Side-chain swaps in a minibinder against a bacterial CPCC domain protein

The surface this binder covers on its target, a bacterial cysteine-rich CPCC domain-containing protein, is mostly loops, with some strand and a little helix. It mixes aromatic and aliphatic side chains with acidic ones and exposed backbone. The 63-residue minibinder meets it with an N-terminal loop and two helices. All structures and binding effects here are computed, and none has been tested experimentally.

Target sequence: MNEPHPCPCCGYLQFSEPPGSYDICPICFWEDDGLQLEFATTLEGGANHITLLEAQRNYRRFGACVESMRASVRAATSDDARDPTWRPIDPEQDSFADWDEDARERAPAGADRYYWRPTFWRRAR

Starting binder: MKKLTLEDQRLLLIEEFEKRGAKYFERLKENGLSEMIRRMIEDMIKSYAEEMGKVIERMERKR

Backbone model:
Amino acid sequence: MNEPHPCPCCGYLQFSEPPGSYDICPICFWEDDGLQLEFATTLEGGANHITLLEAQRNYRRFGACVESMRASVRAATSDDARDPTWRPIDPEQDSFADWDEDARERAPAGADRYYWRPTFWRRAR
Amino acid sequence: MKKLTLEDQRLLLIEEFEKRGAKYFERLKENGLSEMIRRMIEDMIKSYAEEMGKVIERMERKR
Repeated sequence: MNEPHPCPCCGYLQFSEPPGSYDICPICFWEDDGLQLEFATTLEGGANHITLLEAQRNYRRFGACVESMRASVRAATSDDARDPTWRPIDPEQDSFADWDEDARERAPAGADRYYWRPTFWRRAR
Repeated sequence: MKKLTLEDQRLLLIEEFEKRGAKYFERLKENGLSEMIRRMIEDMIKSYAEEMGKVIERMERKR
């Protein structure tokens, strides 16, 4: 049995694979595009038509990553496990590569790709 | 350790398009073609074309 993985938009453990599964979260409708997690503040043209940062703001505001999908998601309940360390992106604290600029480092193989964890590959040590 | 150049961005988008397509192909095999799967495929193609176009435009500006 594979360990469940968090949706980065809402924090709920809805994905069966590490980042890049292209599963769609039933709680917030975020599609698991690993590039949009890696370039979370700049890449708006992946599987989702907005950045992860904006999707998280939308989820807090109206319960889905985009307004047009409010009727297609289900509200989280106490039966839905959430990553207890998950939090929304803090643009002043969290560091992400910029999709729109020249050459940036990519996450090395095996790196922790979840920005909210102390082991995140871009986290200051 | 390798930095991501514009050419690397182009290759990365191709790789991601192939991964996304493979996932959708599995859904098509399991469920047959539905309106939802059709829309997902059409969106994938449109999204890929839009992002690739941006990368190509930036590569041309650097010439």

Each mutant is compared with the parent, meaning the best design up to that point.

The first swap is K23Y. The binder's Lys23, in helix 1, forms a salt bridge with target Glu17 and lies against Tyr22. Relative to the parent, predicted binding deteriorates sharply. The model cannot place this mutant reliably, plausibly because tyrosine gives up the charge pair and adds a rigid ring.

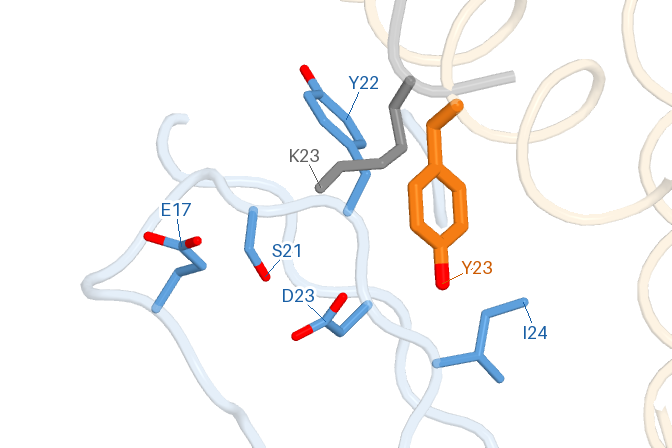
K23Y near target Glu17, Tyr22 and Asp23, with the old side chain gray, the new one orange and target residues blue. The close-ups each come from a single predicted structure, whose polar contacts are dashed; the discussion ignores those that don't recur across predictions.

Next is K3Y+S47H. The binder's loop residue Lys3 rests on target Ala103, and Ser47 in helix 2 hydrogen-bonds to the backbone of target Gly46. The computed verdict is roughly neutral. Tyr3 extends to Arg104, while His47 packs against and hydrogen-bonds to target His49 instead. The gains and losses may cancel, and the parent stays.

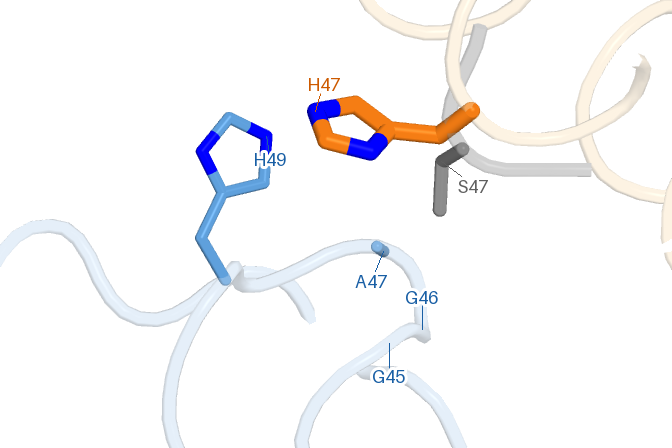
S47H beside target Gly45, Gly46, Ala47 and His49.

E16I replaces a helix 1 glutamate that hydrogen-bonds to target Tyr22, touches Leu35 and sits near the like-charged Asp33. Predicted binding drops, and no dependable pose emerges. Isoleucine removes the charge repulsion but cannot make the hydrogen bond, and is probably too nonpolar for this spot.

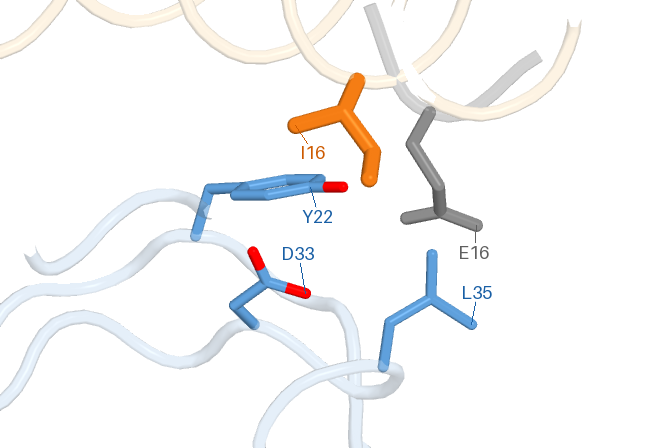
E16I with target Tyr22, Asp33 and Leu35.

E16D shortens that same glutamate, the partner of target Tyr22 and Leu35, by one carbon. Versus the parent, it is predicted to bind better, and it is carried forward. Asp16 keeps the same neighbors, including Asp33, while the binder's Arg20 loses its salt bridge to target Glu31. A shorter, less flexible acid may fit more easily, though the contacts show no clear gain.

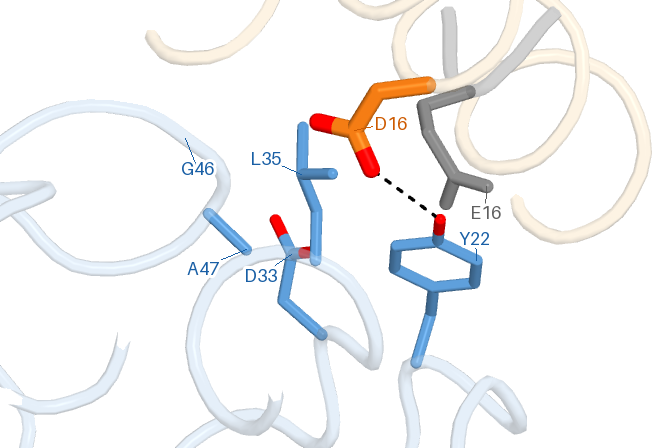
E16D among target Tyr22, Asp33, Leu35, Gly46 and Ala47.

D16F+R20A changes both that aspartate, bonded to target Tyr22, and the binder's Arg20, which lies against Tyr22 and Ala47 and bonds to the Gly46 backbone. The modelled outcome is a steep decline, with no trustworthy pose. A bulky ring in a polar site and lost packing at position 20 could each contribute.

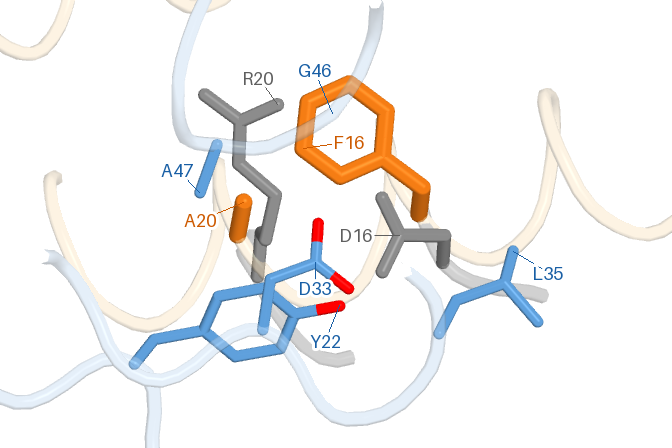
D16F+R20A with target Tyr22, Asp33, Leu35, Gly46 and Ala47.

In K3N+L12P, the binder's Lys3 only grazes target Asp102 to Arg104, whereas Leu12 in helix 1 nestles against Leu35, Trp99 and Arg106. Modelled with the target, this mutant seems a far weaker binder and has no reliable placement. Proline is the natural suspect, since it disrupts helices and shrinks a hydrophobic contact, but it is not tested alone.

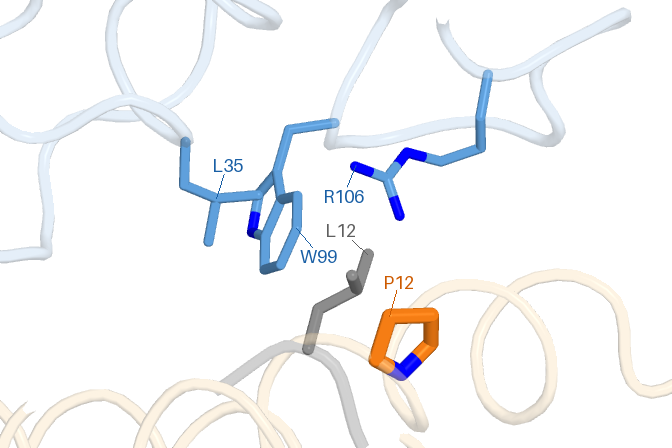
L12P laid onto the parent's pose, with target Leu35, Trp99 and Arg106.

L13K+S47H alters the binder's Leu13, which leans on target Trp99, and Ser47, which bonds to the Gly46 backbone. Predicted binding deteriorates badly, and the docking becomes uncertain. His47 was tolerated in an earlier pair, so the likelier problem is a charge placed in a hydrophobic patch.

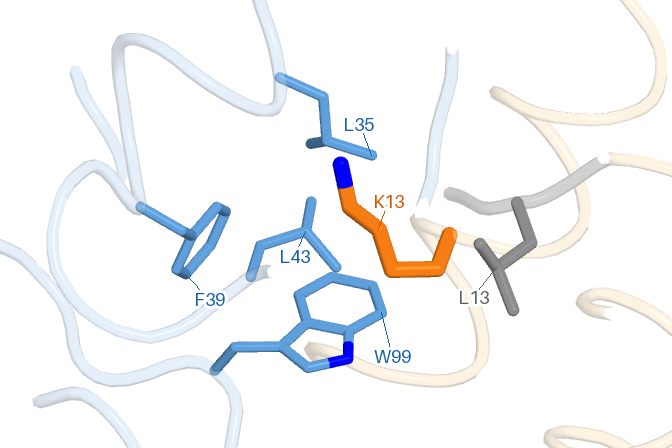
L13K laid onto the parent's pose, with target Leu35, Phe39, Leu43 and Trp99.

L13N+D43T again replaces the leucine on target Trp99, along with the binder's Asp43, a helix 2 residue hydrogen-bonded to target His49. The computed verdict is strongly destabilizing, again without a credible pose. Both mutants with a polar residue at 13 fare badly, suggesting that Trp99 needs a greasy partner, although Thr43 may share the blame.

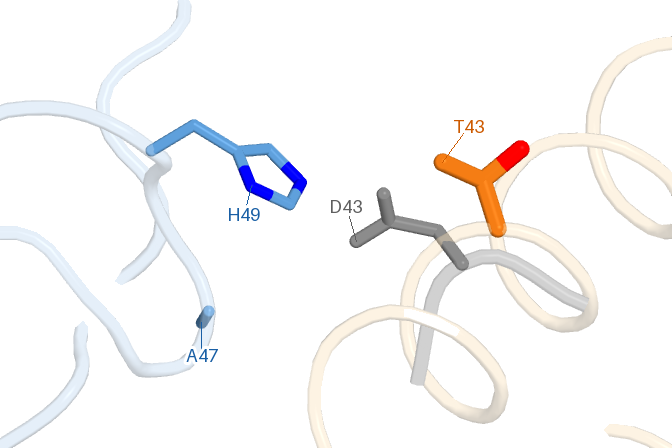
D43T laid onto the parent's pose, near target Ala47 and His49.

K2H+D16N pairs a swap at the binder's Lys2, which brushes target Ala103 to Glu105, with one at the aspartate bonded to Tyr22. Predicted binding drops. His2 makes no lasting contact, Asn16 hydrogen-bonds to both Tyr22 and Asp33, and the binder's Arg20 regains its bridge to Glu31. These contacts look favorable, so they do not explain the result.

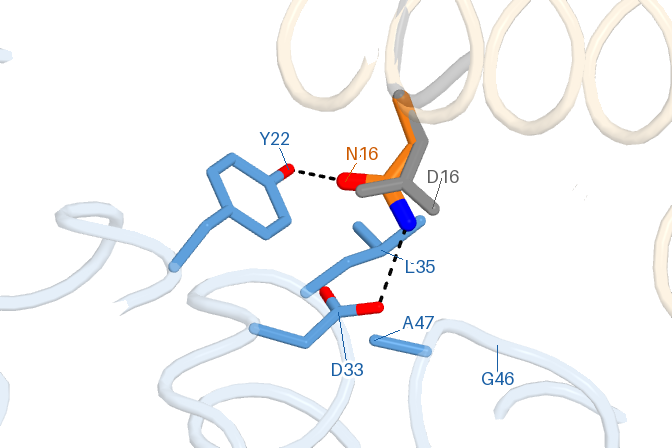
D16N among target Tyr22, Asp33, Leu35, Gly46 and Ala47.

K2H alone changes just that lysine at the fringe of the target's Ala103 to Glu105 stretch. It is predicted to bind better than the parent and is kept alongside E16D. His2 only skims target Arg104, so the cause is unclear, though shedding a positive charge near an arginine might help. This also points to D16N as the costly swap in the previous mutant.

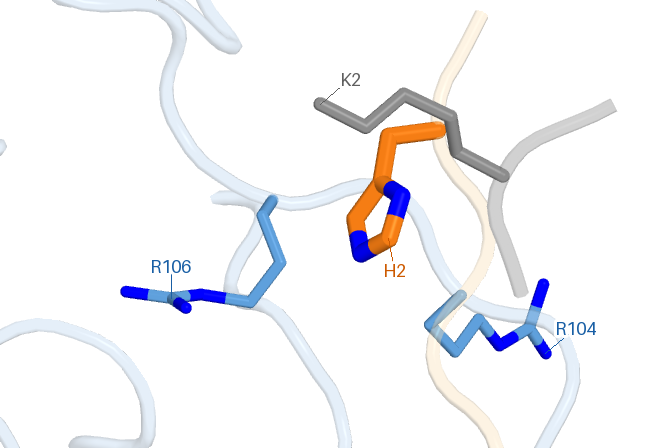
K2H near target Arg104 and Arg106.

Q9K+R58Q involves both helices. The binder's Gln9 packs against target Trp99 and bonds to its backbone, while Arg58 forms a salt bridge with target Asp100. The expected outcome is a decline. Lys9 preserves the Trp99 contacts, but Gln58 lets go of the target. Losing the bridge may matter, and some new packing by binder Lys3, Leu4 and Tyr48 evidently does not make up the deficit.

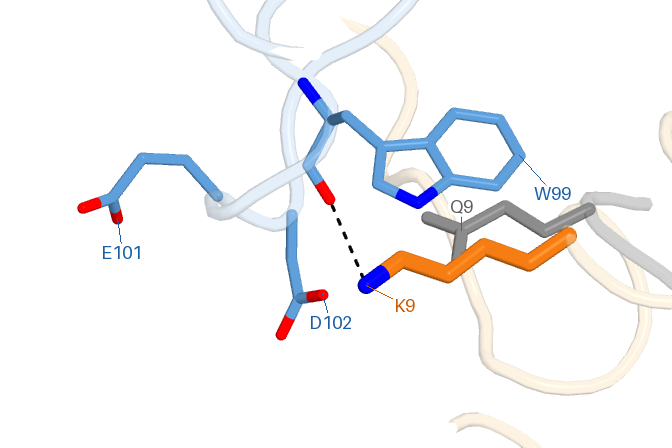
Q9K with target Trp99, Glu101 and Asp102.

R20I replaces the helix 1 arginine that touches target Tyr22 and Ala47 and bonds to the Gly46 backbone. In the model it seems no different as a binder, so it is not adopted here. Ile20 keeps the packing without the hydrogen bond. The binder's Lys23 switches from target Glu17 to Asp23, Arg27 trades its bonds to Asp23 and Ser21 for packing on Ile24, and Met40 reaches Phe29. It looks like an even exchange.

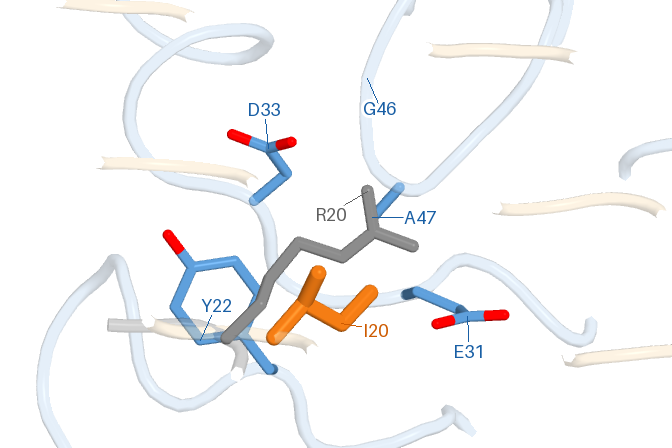
R20I among target Tyr22, Glu31, Asp33, Gly46 and Ala47.

Y48K changes a helix 2 tyrosine that has no persistent target contact in this parent. Predicted binding deteriorates severely. Lys48 makes no steady contact either, but the binder shifts, losing the contact of its Leu12 with target Leu35 and its hydrogen bonds to Gly46 and His49. The ring may support the binder's own shape or its seating on the target.

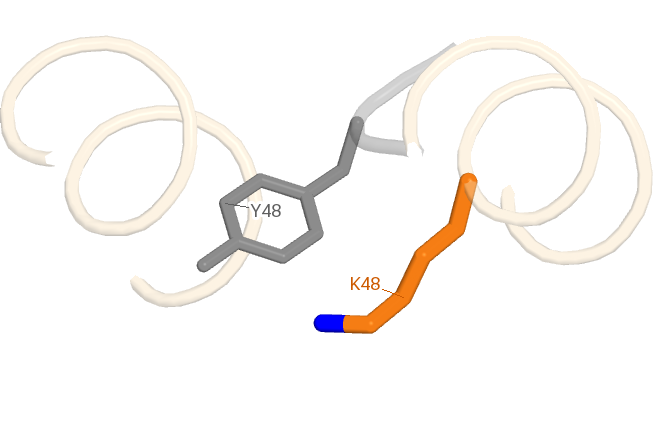
Y48K, with no target residue close enough to be drawn.

M1S replaces the binder's first residue, which has no regular partner on the target. The computed verdict is destabilizing. Ser1 touches target Glu105, while binder Arg20 loses its bond to Gly46 and Asp43 stops packing against His49. Why a terminal swap would reach so far is unclear.

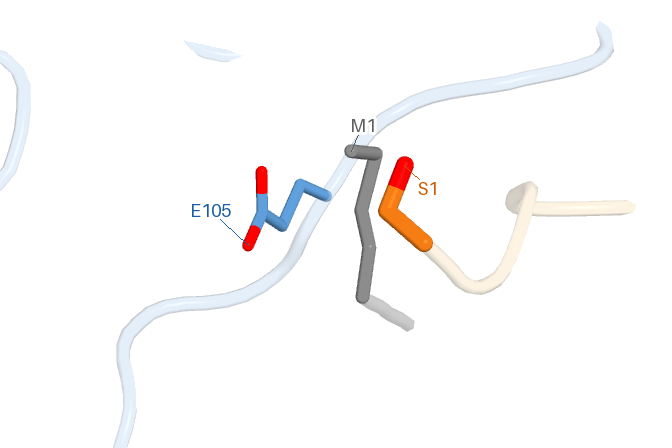
M1S beside target Glu105.

Q9K now comes alone, replacing the glutamine that holds the ring and backbone of target Trp99. Predicted binding drops. Lys9 retains those contacts and adds a bond to the Glu101 backbone, and helix 2 gains contacts around target Leu43 to Gly46, but the binder's Arg20 loses its bond to Gly46. The contacts give no clear reason, yet Q9K is unfavorable even with Arg58 intact.

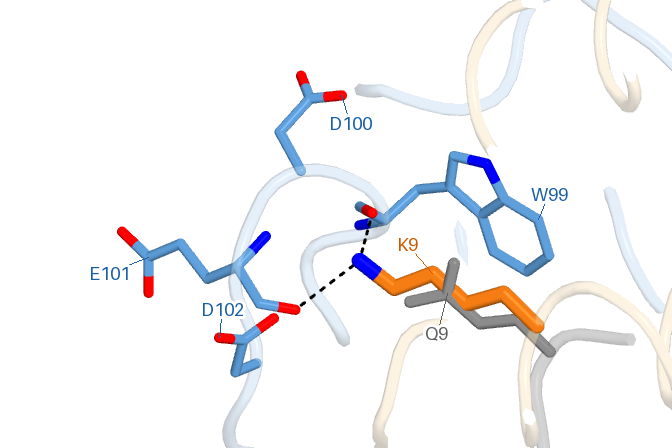
Q9K with target Trp99, Asp100, Glu101 and Asp102.

M1S+E51L combines the swap at the free N-terminus with one at the binder's Glu51, which rests on target Gly45 from helix 2. Versus the parent, it is predicted to bind worse. Neither new residue holds on to the target. M1S was already unfavorable alone, so the leucine's share is uncertain.

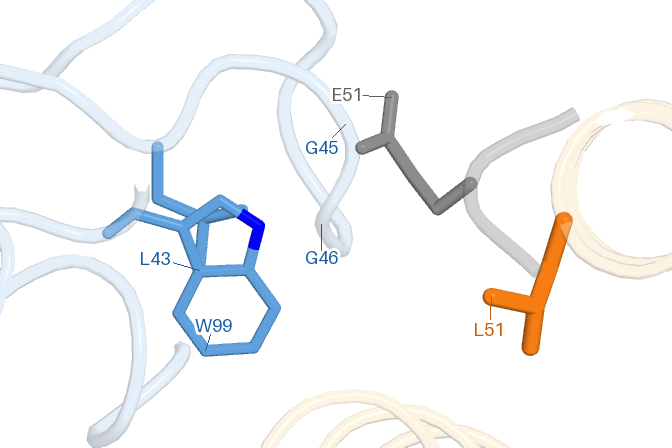
E51L near target Leu43, Gly45, Gly46 and Trp99.

M1S+R20I again replaces the unengaged methionine, this time with the arginine that contacts target Tyr22, Ala47 and Gly46. The predicted outcome is an improvement, and both swaps join the parent. Ser1 has no stable contact, Ile20 packs against Tyr22 and Ala47, and binder Lys23, Arg27 and Met40 rearrange just as with R20I alone. Separately the swaps were unfavorable and neutral, so the gain belongs to the pair, and the contacts do not explain it.

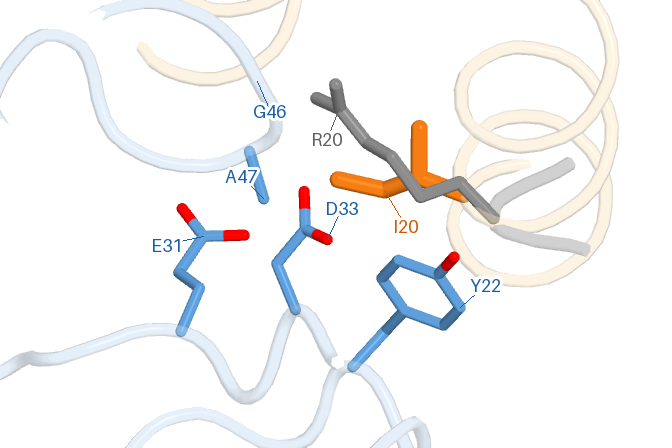
R20I with target Tyr22, Glu31, Asp33, Gly46 and Ala47.

E51L is tried on this parent, where the binder's Glu51 packs against target Leu43 and Gly45 and hydrogen-bonds to Trp99 and the Gly45 backbone. The modelled mutant seems a weaker binder. Leu51 keeps the packing but neither bond. Binder Ser47 also loses its packing on target His49, Tyr48 its bond to Ala47, and Lys54 its bridge to Glu44. The glutamate probably helps seat this stretch of helix 2.

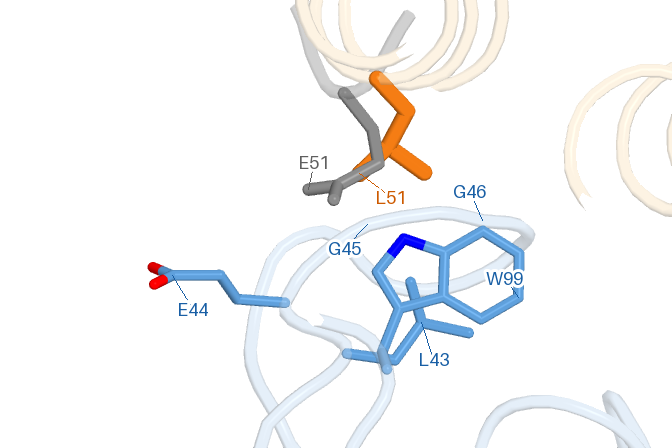
E51L with target Leu43, Glu44, Gly45, Gly46 and Trp99.

The best design overall carries M1S+K2H+E16D+R20I. It is predicted to bind far better than the starting design, with a confidently modelled interface.

Final binder: SHKLTLEDQRLLLIEDFEKIGAKYFERLKENGLSEMIRRMIEDMIKSYAEEMGKVIERMERKR

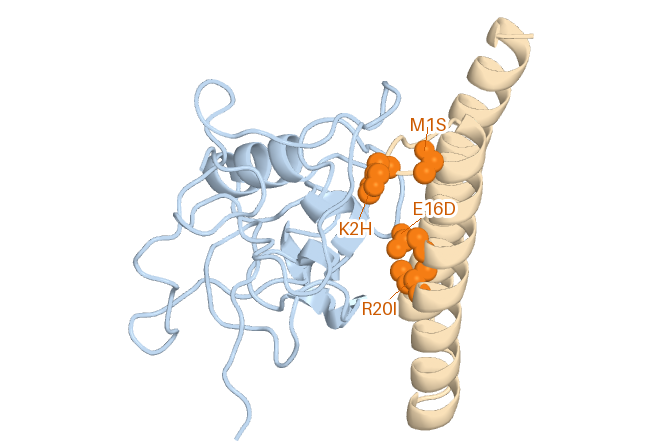
The final complex, with the target pale blue, the binder pale orange and side chains that differ from the start as orange spheres.

For this target, the predictions favor covering Trp99 and Leu35 with the binder's Leu12 and Leu13, flanked by Leu4 on target Phe39 and Arg106 and by Gln9 bonding to the Trp99 backbone. Around target Tyr22 they favor a short acid at binder position 16, despite the nearby Asp33, and lysine at 23. Isoleucine at 20 comes out ahead only together with Ser1, and His2 helps for reasons the contacts leave open.

On helix 2, the models favor keeping Glu51 for its hydrogen bonds and keeping Tyr48, which in the final complex bonds to target Asp33 and lies against Gly46 and Ala47. The binder's Lys54 and Arg58 pair with target Glu44 and Asp100, though neither is tested alone. The predictions argue against lysine at 9 or 48, tyrosine at 23, a hydrophobic residue or asparagine at 16, and leucine at 51. On the evidence of paired swaps only, they also argue against proline at 12 and polar residues at 13.